# Editing an antibody Fv against a Bacteroidales DUF721 domain-containing protein

Target, a DUF721 domain-containing protein from a Bacteroidales bacterium: MSRHNIKSLGDAINEFIHEHKLEEKIYEVKIIDEWKKIMGHNVSILTQSITLKNGKLTITLKSSVLRNELQMSKQRVITIINSYLGQSVVKDIIFK

Starting Fv: VH: EVKLEESGGGLVQPGGSMKLSCAASGFDFSIFQFDWVRQSPEKGLEWVAEIDRPFIPQAIHYAESVKGRFTVSRDDSKSSVYLQMNSLRAEDTGIYYCSGLGFKYWGQGTLVTVSA VL: QVVLTQSPGIMSASPGEKVTITCSASSSVSSIYWFQQKPGTSPKLWIYSTSNLASGVPARFRGSGSGTSYSLTISRMEAEDAATYYCQQDDGNTTTFGGGTKLEIK

A model of the two together, with the target as the first chain:
Amino acid sequence: MSRHNIKSLGDAINEFIHEHKLEEKIYEVKIIDEWKKIMGHNVSILTQSITLKNGKLTITLKSSVLRNELQMSKQRVITIINSYLGQSVVKDIIFK
Amino acid sequence: EVKLEESGGGLVQPGGSMKLSCAASGFDFSIFQFDWVRQSPEKGLEWVAEIDRPFIPQAIHYAESVKGRFTVSRDDSKSSVYLQMNSLRAEDTGIYYCSGLGFKYWGQGTLVTVSA
Amino acid sequence: QVVLTQSPGIMSASPGEKVTITCSASSSVSSIYWFQQKPGTSPKLWIYSTSNLASGVPARFRGSGSGTSYSLTISRMEAEDAATYYCQQDDGNTTTFGGGTKLEIK
């Protein structure tokens, strides 16, 4: 049995990476657009920026008090975001 | 499955008081922000109040029409949200909905009738 | 506080007609959300962030707009689309809904 009918491992990996980057950008935009609905008014007004890369969400905050509070509740924040999205997109969060 | 179920509605005289409850199940209650929204034939949907999660700095907000008369609260140990309504007026009549996570989830509503 | 004015208040459409419902804000808002409600049921999130269809919403629906002027469009009316539609915004500390548009099938 030949493996000629199966994509090379390199080709399959590259296609997966491209599709994952596109899907991740779509989810990044959705998280940004819906941030107030997801995390509420107080968090939204104190958030400077949000980026999503390789399942890691980086949230830059204007307040050290809020940053500390959210860091202590990181897993809950992950659950809130993924519950809103309906998929397990966010794997970890970095609060800056 | 997320479920929200309102209760406590009924008939009340103007100036009276009533407390609504919203029982929640199917999720970690502590991660949800909640809203009360009411509906009448005259005004349609009208936002009433919001209450945020306990681990986020306190954010309770009221519609101007109910401020000072209504109090929203939550008890995470009972997975419940409450709306205490005082000094009720005829214009408070309507179906009261509990809604969660930015209006993504809605209960079935409970009817409040304020009538002499 | 931002007042949302929907137009028309009531309308009828035949199957296959294009339907447009408008939502006008008293001051500029970031985005508008749309809810569908049928008699005896709770509102359902229908369109979020102005133009994105909620899960399960048919592709014949479209949301558009910016600033103070927003719309919900149905490219081809179907009987199951008969419902009341509400727009909503929540800029700042308050949330407001439009007065609703009752859409009936002819």
């Amino acid at each position: 049995m030949s493996r000629h009918n199966i994509k090379s491992l390199g080709d399959a990996i590259n296609e997966f990476i491209h599709e994952h980057k596109l899907e991740e950008k779509i989810y990044e935009v959705k998280i940004i657009d819906e941030w107030k609905k997801i995390m509420g008014h107080n968090v939204s007004i104190l958030t400077q920026s949000i980026t999503l890369k390789n399942g890691k969400l980086t949230i830059t905050l204007k307040s050290s008090v809020l940053r500390n509070e959210l860091q202590m509740s990181k897993q809950r924040v992950i659950t809130i975001i993924n519950s809103y999205l309906g998929q397990s997109v966010v794997k970890d969060i970095i609060f800056k | 499955e997320v479920k929200l179920e309102e209760s406590g509605g009924g008939l009340v005289q103007p100036g009276g008081s009533m407390k609504l409850s919203c029982a929640a199940s199917g999720f970690d209650f502590s991660i949800f922000q909640f809203d009360w929204v009411r509906q009448s034939p005259e005004k349609g949907l009208e936002w009433v109040a919001e209450i945020d999660r306990p681990f986020i700095p306190q954010a309770i907000h009221y519609a101007e029409s109910v401020k000072g008369r209504f109090t929203v609260s939550r008890d995470d140990s009972k997975s419940s949200v409450y709306l205490q309504m005082n000094s009720l007026r005829a214009e408070d009549t309507g179906i009261y909905y509990c809604s969660g996570l930015g209006f993504k989830y809605w209960g079935q509503g409970t009817l409040v009738t304020v009538s002499a | 506080q931002v007042v949302l004015t929907q137009s028309p208040g009531i309308m009828s459409a035949s199957p296959g007609e294009k339907v447009t419902i408008t939502c006008s804000a008293s001051s500029s808002v970031s985005s508008i959300y749309w809810f569908q409600q049928k008699p005896g049921t709770s509102p359902k999130l229908w369109i979020y962030s102005t133009s994105n269809l909620a899960s399960g919403v048919p592709a014949r629906f479209r949301g558009s707009g910016s600033g103070t002027s927003y719309s919900l469009t149905i490219s081809r009316m179907e009987a199951e689309d008969a419902a009341t539609y509400y727009c909503q915004q929540d800029d700042g500390n308050t949330t407001t809904f439009g007065g609703g548009t009752k859409l009936e099938i002819k």

The site was almost entirely helical, spanning target Lys30 to Val43 and Leu66 to Tyr84. At the start, the light chain mainly faced the charged target residues Lys30, Glu34, Lys36 and Lys37, while the heavy chain covered a more hydrophobic surface including target Met39, Val43, Ile80 and Tyr84.

All structures and effects on binding reported here were computed, and none was measured. Each mutant was made from, and compared with, the best design so far (the incumbent). Residues are numbered sequentially along each chain, without an antibody numbering scheme.

## Light-chain Q88I/D90V

Light-chain Q88I/D90V, in CDR-L3, was predicted to diminish binding greatly. Light-chain Gln88 had hydrogen-bonded to target Lys37, while light-chain Asp90 had formed a salt bridge with that lysine and a backbone hydrogen bond to target Lys36. The mutant could not be placed reliably on the target. Aliphatic side chains probably left the lysines without polar partners, although the edits were not separated.

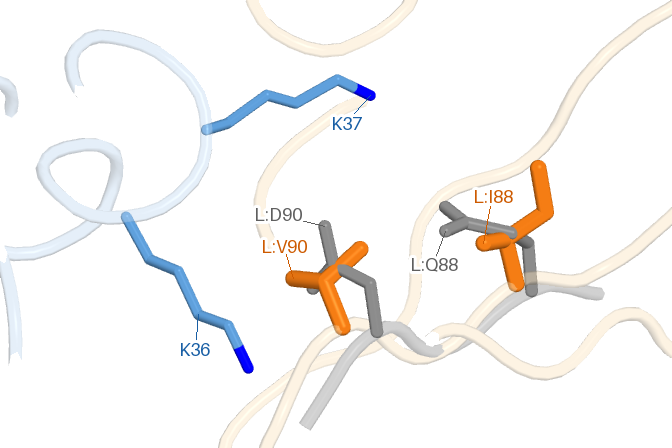
Light-chain Q88I/D90V beside target Lys36 and Lys37, with old side chains in gray, new ones in orange and target residues in blue. The close-ups each come from a single predicted structure, whose polar contacts are dashed; only those that persist from model to model count as bonds in the text.

## Heavy-chain A59L and light-chain Y33W

Predicted affinity was lower with heavy-chain A59L and light-chain Y33W. Heavy-chain Ala59, in CDR-H2, had made no consistent contact. Light-chain Tyr33, in CDR-L1, had hydrogen-bonded to target Glu34 and rested against both it and Lys37. Tryptophan is bulkier and lacks the hydroxyl, which may explain the loss, but the binding mode was uncertain and the leucine may have contributed.

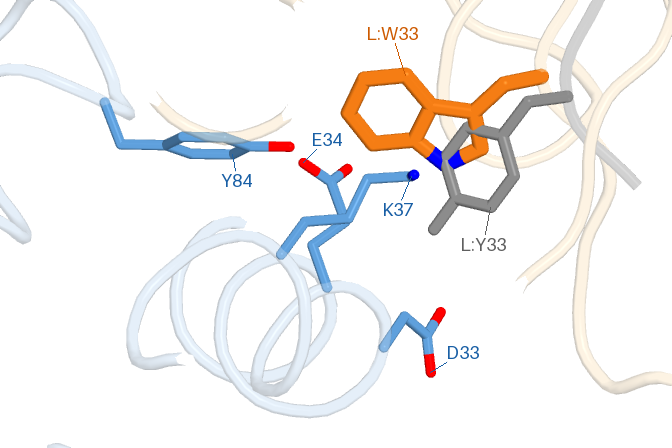
Light-chain Y33W with target Asp33, Glu34, Lys37 and Tyr84.

## Light-chain N93P

Light-chain N93P was predicted to boost binding, and the mutant became the incumbent. This CDR-L3 position lost its hydrogen bond to target His41 but stayed against that residue, and light-chain Asp90 gained a salt bridge with target Lys36. Proline restricts the backbone, so it may have held the loop in a shape suited to the target lysines.

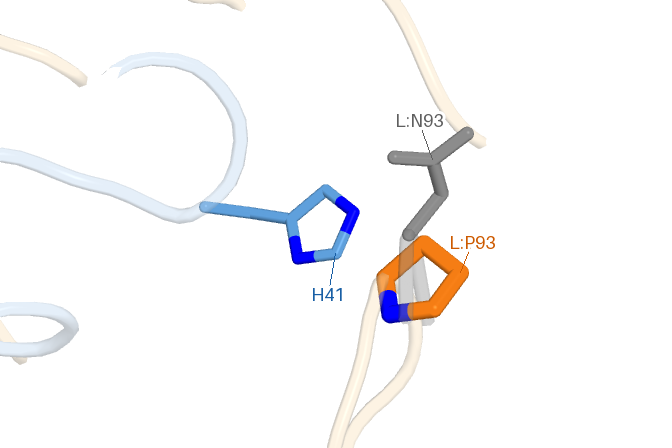
Light-chain N93P beside target His41.

## Heavy-chain D28E and light-chain G92T

Combining heavy-chain D28E with light-chain G92T made predicted binding much weaker. Heavy-chain Asp28, in CDR-H1, had only grazed target Arg76, whereas the backbone of light-chain Gly92 had hydrogen-bonded to target Lys36. No dependable model of the complex emerged. A branched threonine may have distorted a CDR-L3 turn that relied on glycine, though that edit was not tested alone.

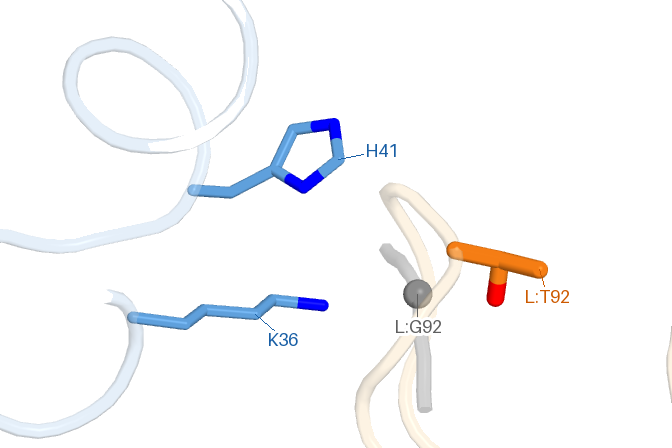
Light-chain G92T with target Lys36 and His41.

## Heavy-chain R53P/G102L

The modelled interface deteriorated sharply with heavy-chain R53P/G102L. Heavy-chain Arg53, in CDR-H2, had lain against target Met39 and hydrogen-bonded to its backbone, and heavy-chain Gly102, in CDR-H3, had sat just within reach of target Lys37. The mutant's position on the target was unresolved. Proline could have bent CDR-H2, or leucine could have crowded CDR-H3.

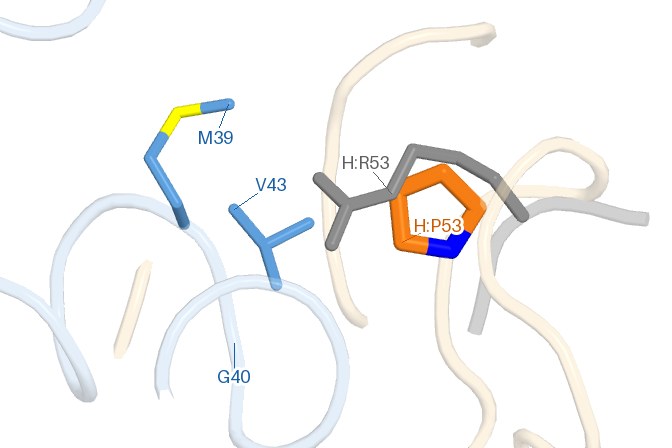
Heavy-chain R53P, laid onto the earlier design's pose, with target Met39, Gly40 and Val43.

## Heavy-chain Q58A and light-chain P93N

Heavy-chain Q58A with the light-chain reversion P93N gave weaker predicted binding. Heavy-chain position 58, in CDR-H2, lost its backbone hydrogen bond to target Asn42. Light-chain Asn93 recovered the hydrogen bond to target His41, but the salt bridge from light-chain Asp90 to target Lys36 disappeared, as did the contact of heavy-chain Ile31 with target Arg76. The reversal was consistent with proline organizing CDR-L3, leaving the alanine's share unknown.

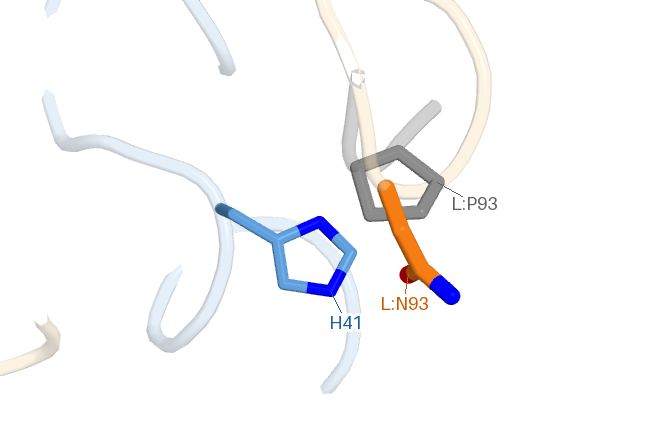
Light-chain P93N beside target His41.

## Heavy-chain Q33I and light-chain S31L

Predicted affinity was higher with heavy-chain Q33I and light-chain S31L, and both edits were carried forward. Neither original residue, in CDR-H1 and CDR-L1 respectively, had engaged the target consistently. Heavy-chain Ile33 now brushed target Lys36 through Gly40, and light-chain Leu31 lay against target Asp33. The added nonpolar surface probably filled gaps, outweighing lost contacts with target Arg76 and Glu34 elsewhere. Neither edit could be credited alone.

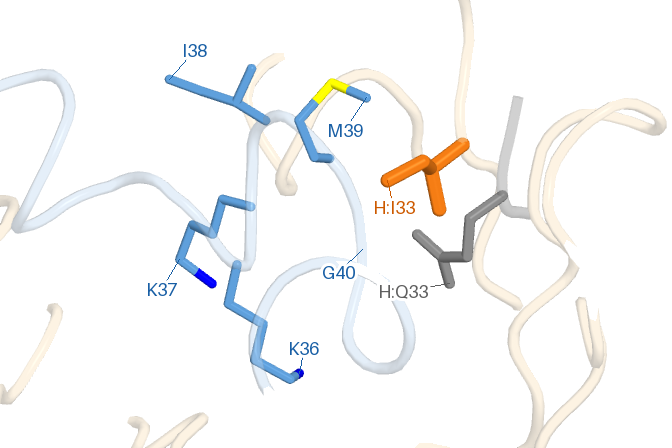
Heavy-chain Q33I alongside target Lys36, Lys37, Ile38, Met39 and Gly40.

## Heavy-chain R53G/F55V

Heavy-chain R53G/F55V left predicted binding essentially unchanged, so the incumbent stayed. Within CDR-H2, Gly53 gave up the arginine's hydrogen bonds to the backbone of target Ile38 and Met39. Heavy-chain Val55 contacted target Val43 and Leu66, whereas the phenylalanine had covered Ser73, Arg76 and Ile80. Heavy-chain Ile31 and Ile33 settled against target Arg76 and Met39, respectively. Rearranged packing apparently compensated, suggesting that neither original side chain was indispensable.

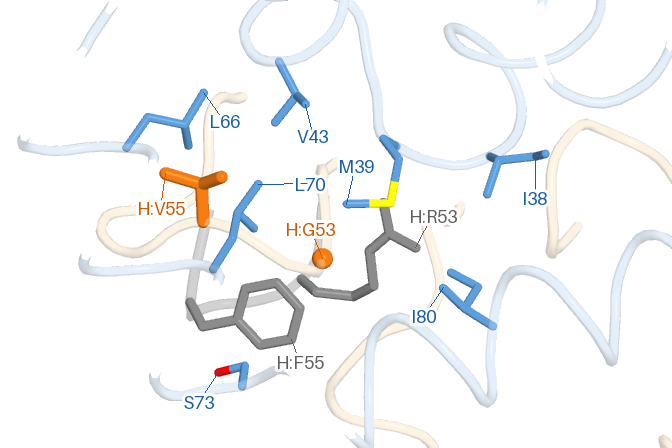
Heavy-chain R53G/F55V with target Ile38, Met39, Val43, Leu66, Ser73 and Ile80.

## Heavy-chain I56T/G102Y

Predicted affinity was far lower for heavy-chain I56T/G102Y. Heavy-chain Ile56, in CDR-H2, had packed against target Val43, but the smaller, more polar threonine only skimmed target Leu66 and Glu69. Heavy-chain Tyr102 pressed against target Lys37, and light-chain Asp90 lost its salt bridge with target Lys36. Reduced hydrophobic contact, crowding near the lysines, or both could have been responsible.

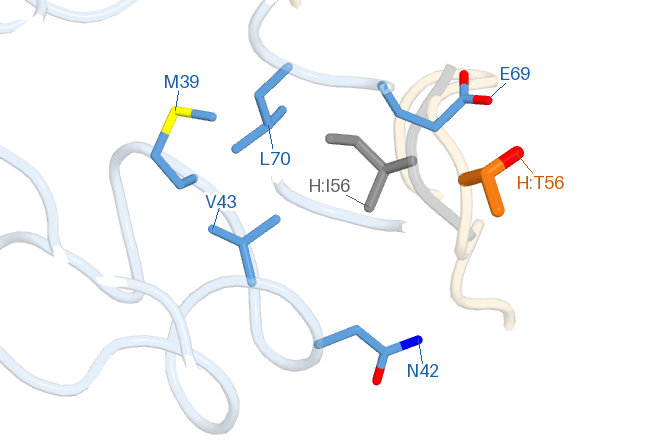
Heavy-chain I56T with target Met39, Asn42, Val43, Glu69 and Leu70.

## Heavy-chain L101K

The modelled interface improved with heavy-chain L101K, which was retained. Like the leucine, this CDR-H3 lysine lay against target Tyr84, and it added a hydrogen bond to the backbone of target Ser83. Heavy-chain Phe32 also came into contact with that serine. Lysine probably suited the position because its hydrocarbon stem could cover the ring while its amine reached a carbonyl.

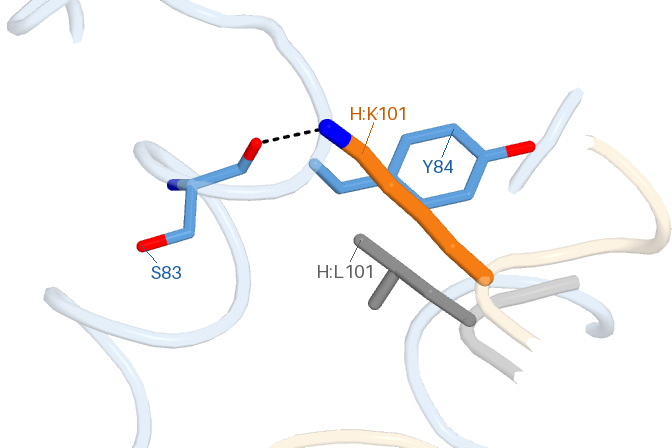
Heavy-chain L101K beside target Ser83 and Tyr84.

## Heavy-chain F32Y/R53Y

Heavy-chain F32Y/R53Y made predicted binding stronger and gave a new incumbent. Heavy-chain Tyr32, in CDR-H1, only glanced off target Ser83 and Tyr84, having loosened the phenylalanine's contact with the serine. Heavy-chain Tyr53 kept the hydrogen bond to the backbone of target Ile38, lost the one to Met39, and packed against Met39 as well as Ile80.

Heavy-chain Ile33 also met target Met39, heavy-chain Glu50 hydrogen-bonded to the backbone of target His41, and heavy-chain Gln58 rested on target Asn42. An aromatic ring with a hydroxyl plausibly suited this mix of hydrophobic side chains and exposed backbone, but neither tyrosine was tested separately.

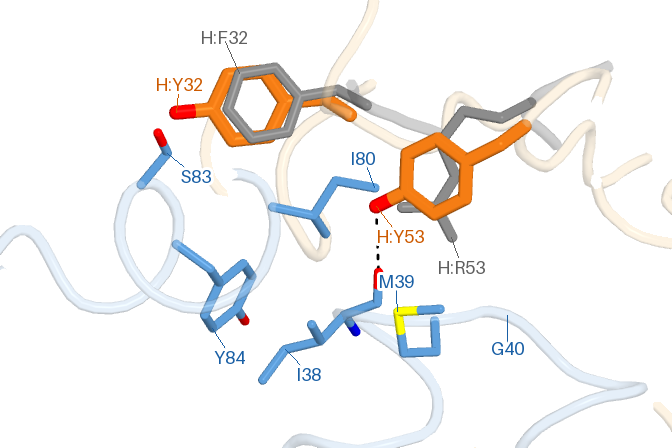
Heavy-chain F32Y/R53Y with target Ile38, Met39, Ile80, Ser83 and Tyr84.

## Heavy-chain I56L and light-chain T95Y

Predicted affinity held level with heavy-chain I56L and light-chain T95Y, and neither was kept. Heavy-chain position 56 exchanged target Val43 for Leu70, remaining in hydrophobic company. In CDR-L3, Tyr95 lay against target Lys36, which the threonine had scarcely reached, and the backbone of light-chain Thr94 hydrogen-bonded to the same lysine. These gains may have been offset by lost heavy-chain hydrogen bonds to target His41 and Asn42.

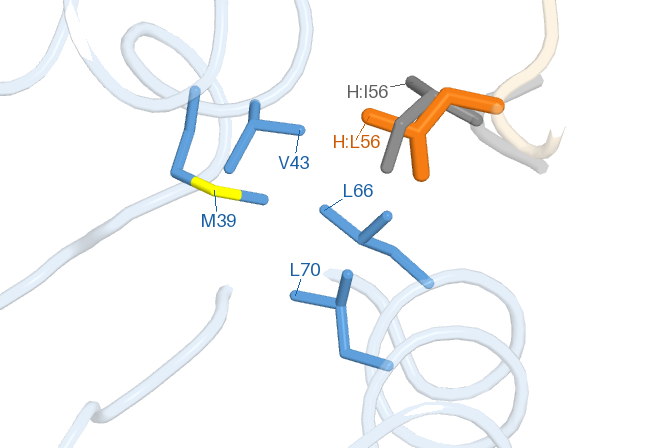
Heavy-chain I56L with target Met39, Val43, Leu66 and Leu70.

## Heavy-chain F55D/G102T

Heavy-chain F55D/G102T was predicted to diminish binding severely. Heavy-chain Asp55 formed a salt bridge with target Arg76 but surrendered the phenylalanine's packing across Ser73, Arg76, Val77 and Ile80. Heavy-chain Thr102 contacted target Lys37 and hydrogen-bonded to its backbone, while heavy-chain Ile33 and Ile56 left target Met39 and Val43. The new polar bonds apparently could not replace the lost packing. As in the earlier Gly102 mutants, a second edit obscured the cause.

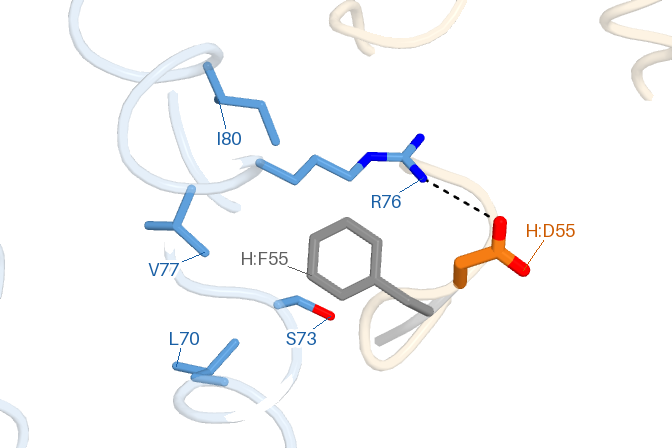
Heavy-chain F55D with target Leu70, Ser73, Arg76, Val77 and Ile80.

## Light-chain D90S/T95Y

With light-chain D90S/T95Y, predicted binding was about the same, and the incumbent stood. Light-chain Ser90 lost the salt bridges to target Lys36 and Lys37 but preserved the backbone hydrogen bond to Lys36. Light-chain Tyr95 again lay along that lysine, and light-chain Gln88 and Tyr48 hydrogen-bonded to target Lys37 and Lys30, respectively. The negative charge therefore seemed replaceable when the lysines had other partners.

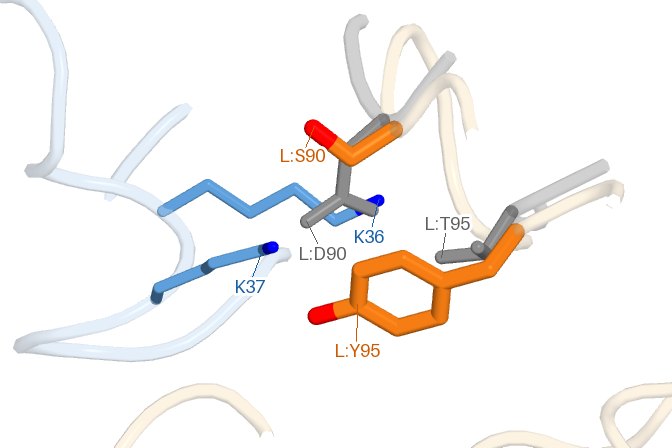
Light-chain D90S/T95Y beside target Lys36 and Lys37.

## Heavy-chain F55K and light-chain P93Y

The modelled interface deteriorated markedly with heavy-chain F55K and light-chain P93Y, which were discarded. Heavy-chain Lys55 made only faint contact with target Ser73 and Arg76, abandoning Val77 and Ile80, and neighbouring CDR-H2 residues lost contacts with target Asn42 and Val43. Light-chain Tyr93 reached target Ile45, whereas the proline had grazed His41. A positive charge near target Arg76, lost packing and a less constrained CDR-L3 were all plausible causes.

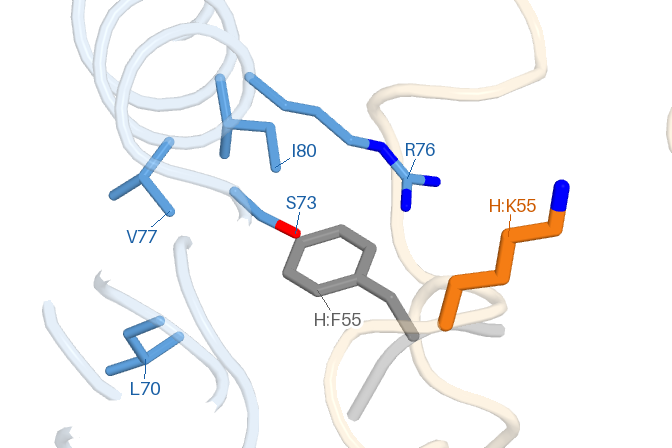
Heavy-chain F55K with target Leu70, Ser73, Arg76, Val77 and Ile80.

## Final design and target preferences

The best design overall carried heavy-chain F32Y/Q33I/R53Y/L101K and light-chain S31L/N93P. Its interface was modelled with confidence, and its predicted binding was far stronger than that of the starting Fv.

Final Fv: VH: EVKLEESGGGLVQPGGSMKLSCAASGFDFSIYIFDWVRQSPEKGLEWVAEIDYPFIPQAIHYAESVKGRFTVSRDDSKSSVYLQMNSLRAEDTGIYYCSGKGFKYWGQGTLVTVSA VL: QVVLTQSPGIMSASPGEKVTITCSASSSVSLIYWFQQKPGTSPKLWIYSTSNLASGVPARFRGSGSGTSYSLTISRMEAEDAATYYCQQDDGPTTTFGGGTKLEIK

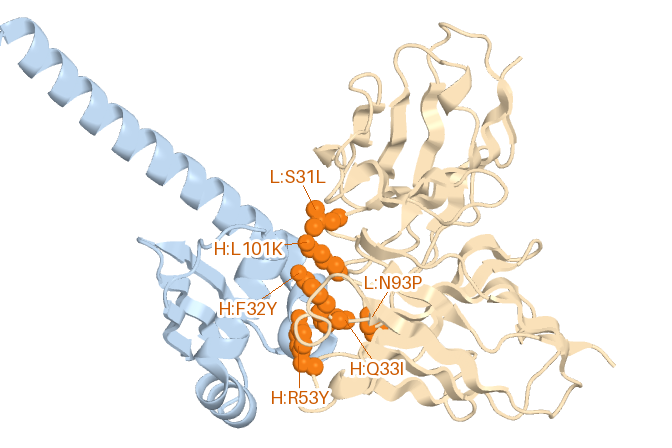
The final complex, with the target in pale blue, the Fv in pale orange and side chains that differ from the start as orange spheres.

On the heavy chain, the predictions favored nonpolar coverage of target Met39, Val43, Val77 and Ile80, supplied by Ile31, Ile33, Tyr53, Phe55 and Ile56. Hydrophobic alternatives at heavy-chain positions 55 and 56 were tolerated. Side chains that could both pack and donate a hydrogen bond were favored at heavy-chain position 53, near the target Ile38 backbone, and at 101, beside target Tyr84.

On the light chain, the predictions favored polar partners for target Glu34, Lys36 and Lys37, supplied by Tyr33, Ser49, Asp90 and the backbone of Gly92. Proline was preferred at light-chain position 93, and Leu31, beside target Asp33, belonged to a favorable pair of edits.

The predictions argued against charge at heavy-chain position 55, threonine at heavy-chain 56, proline at heavy-chain 53, tryptophan at light-chain 33, aliphatic residues at light-chain 88 and 90, and replacement of heavy-chain Gly102 or light-chain Gly92. Each of these cautions came from paired edits and remains an inference. Only light-chain N93P and heavy-chain L101K were assessed alone.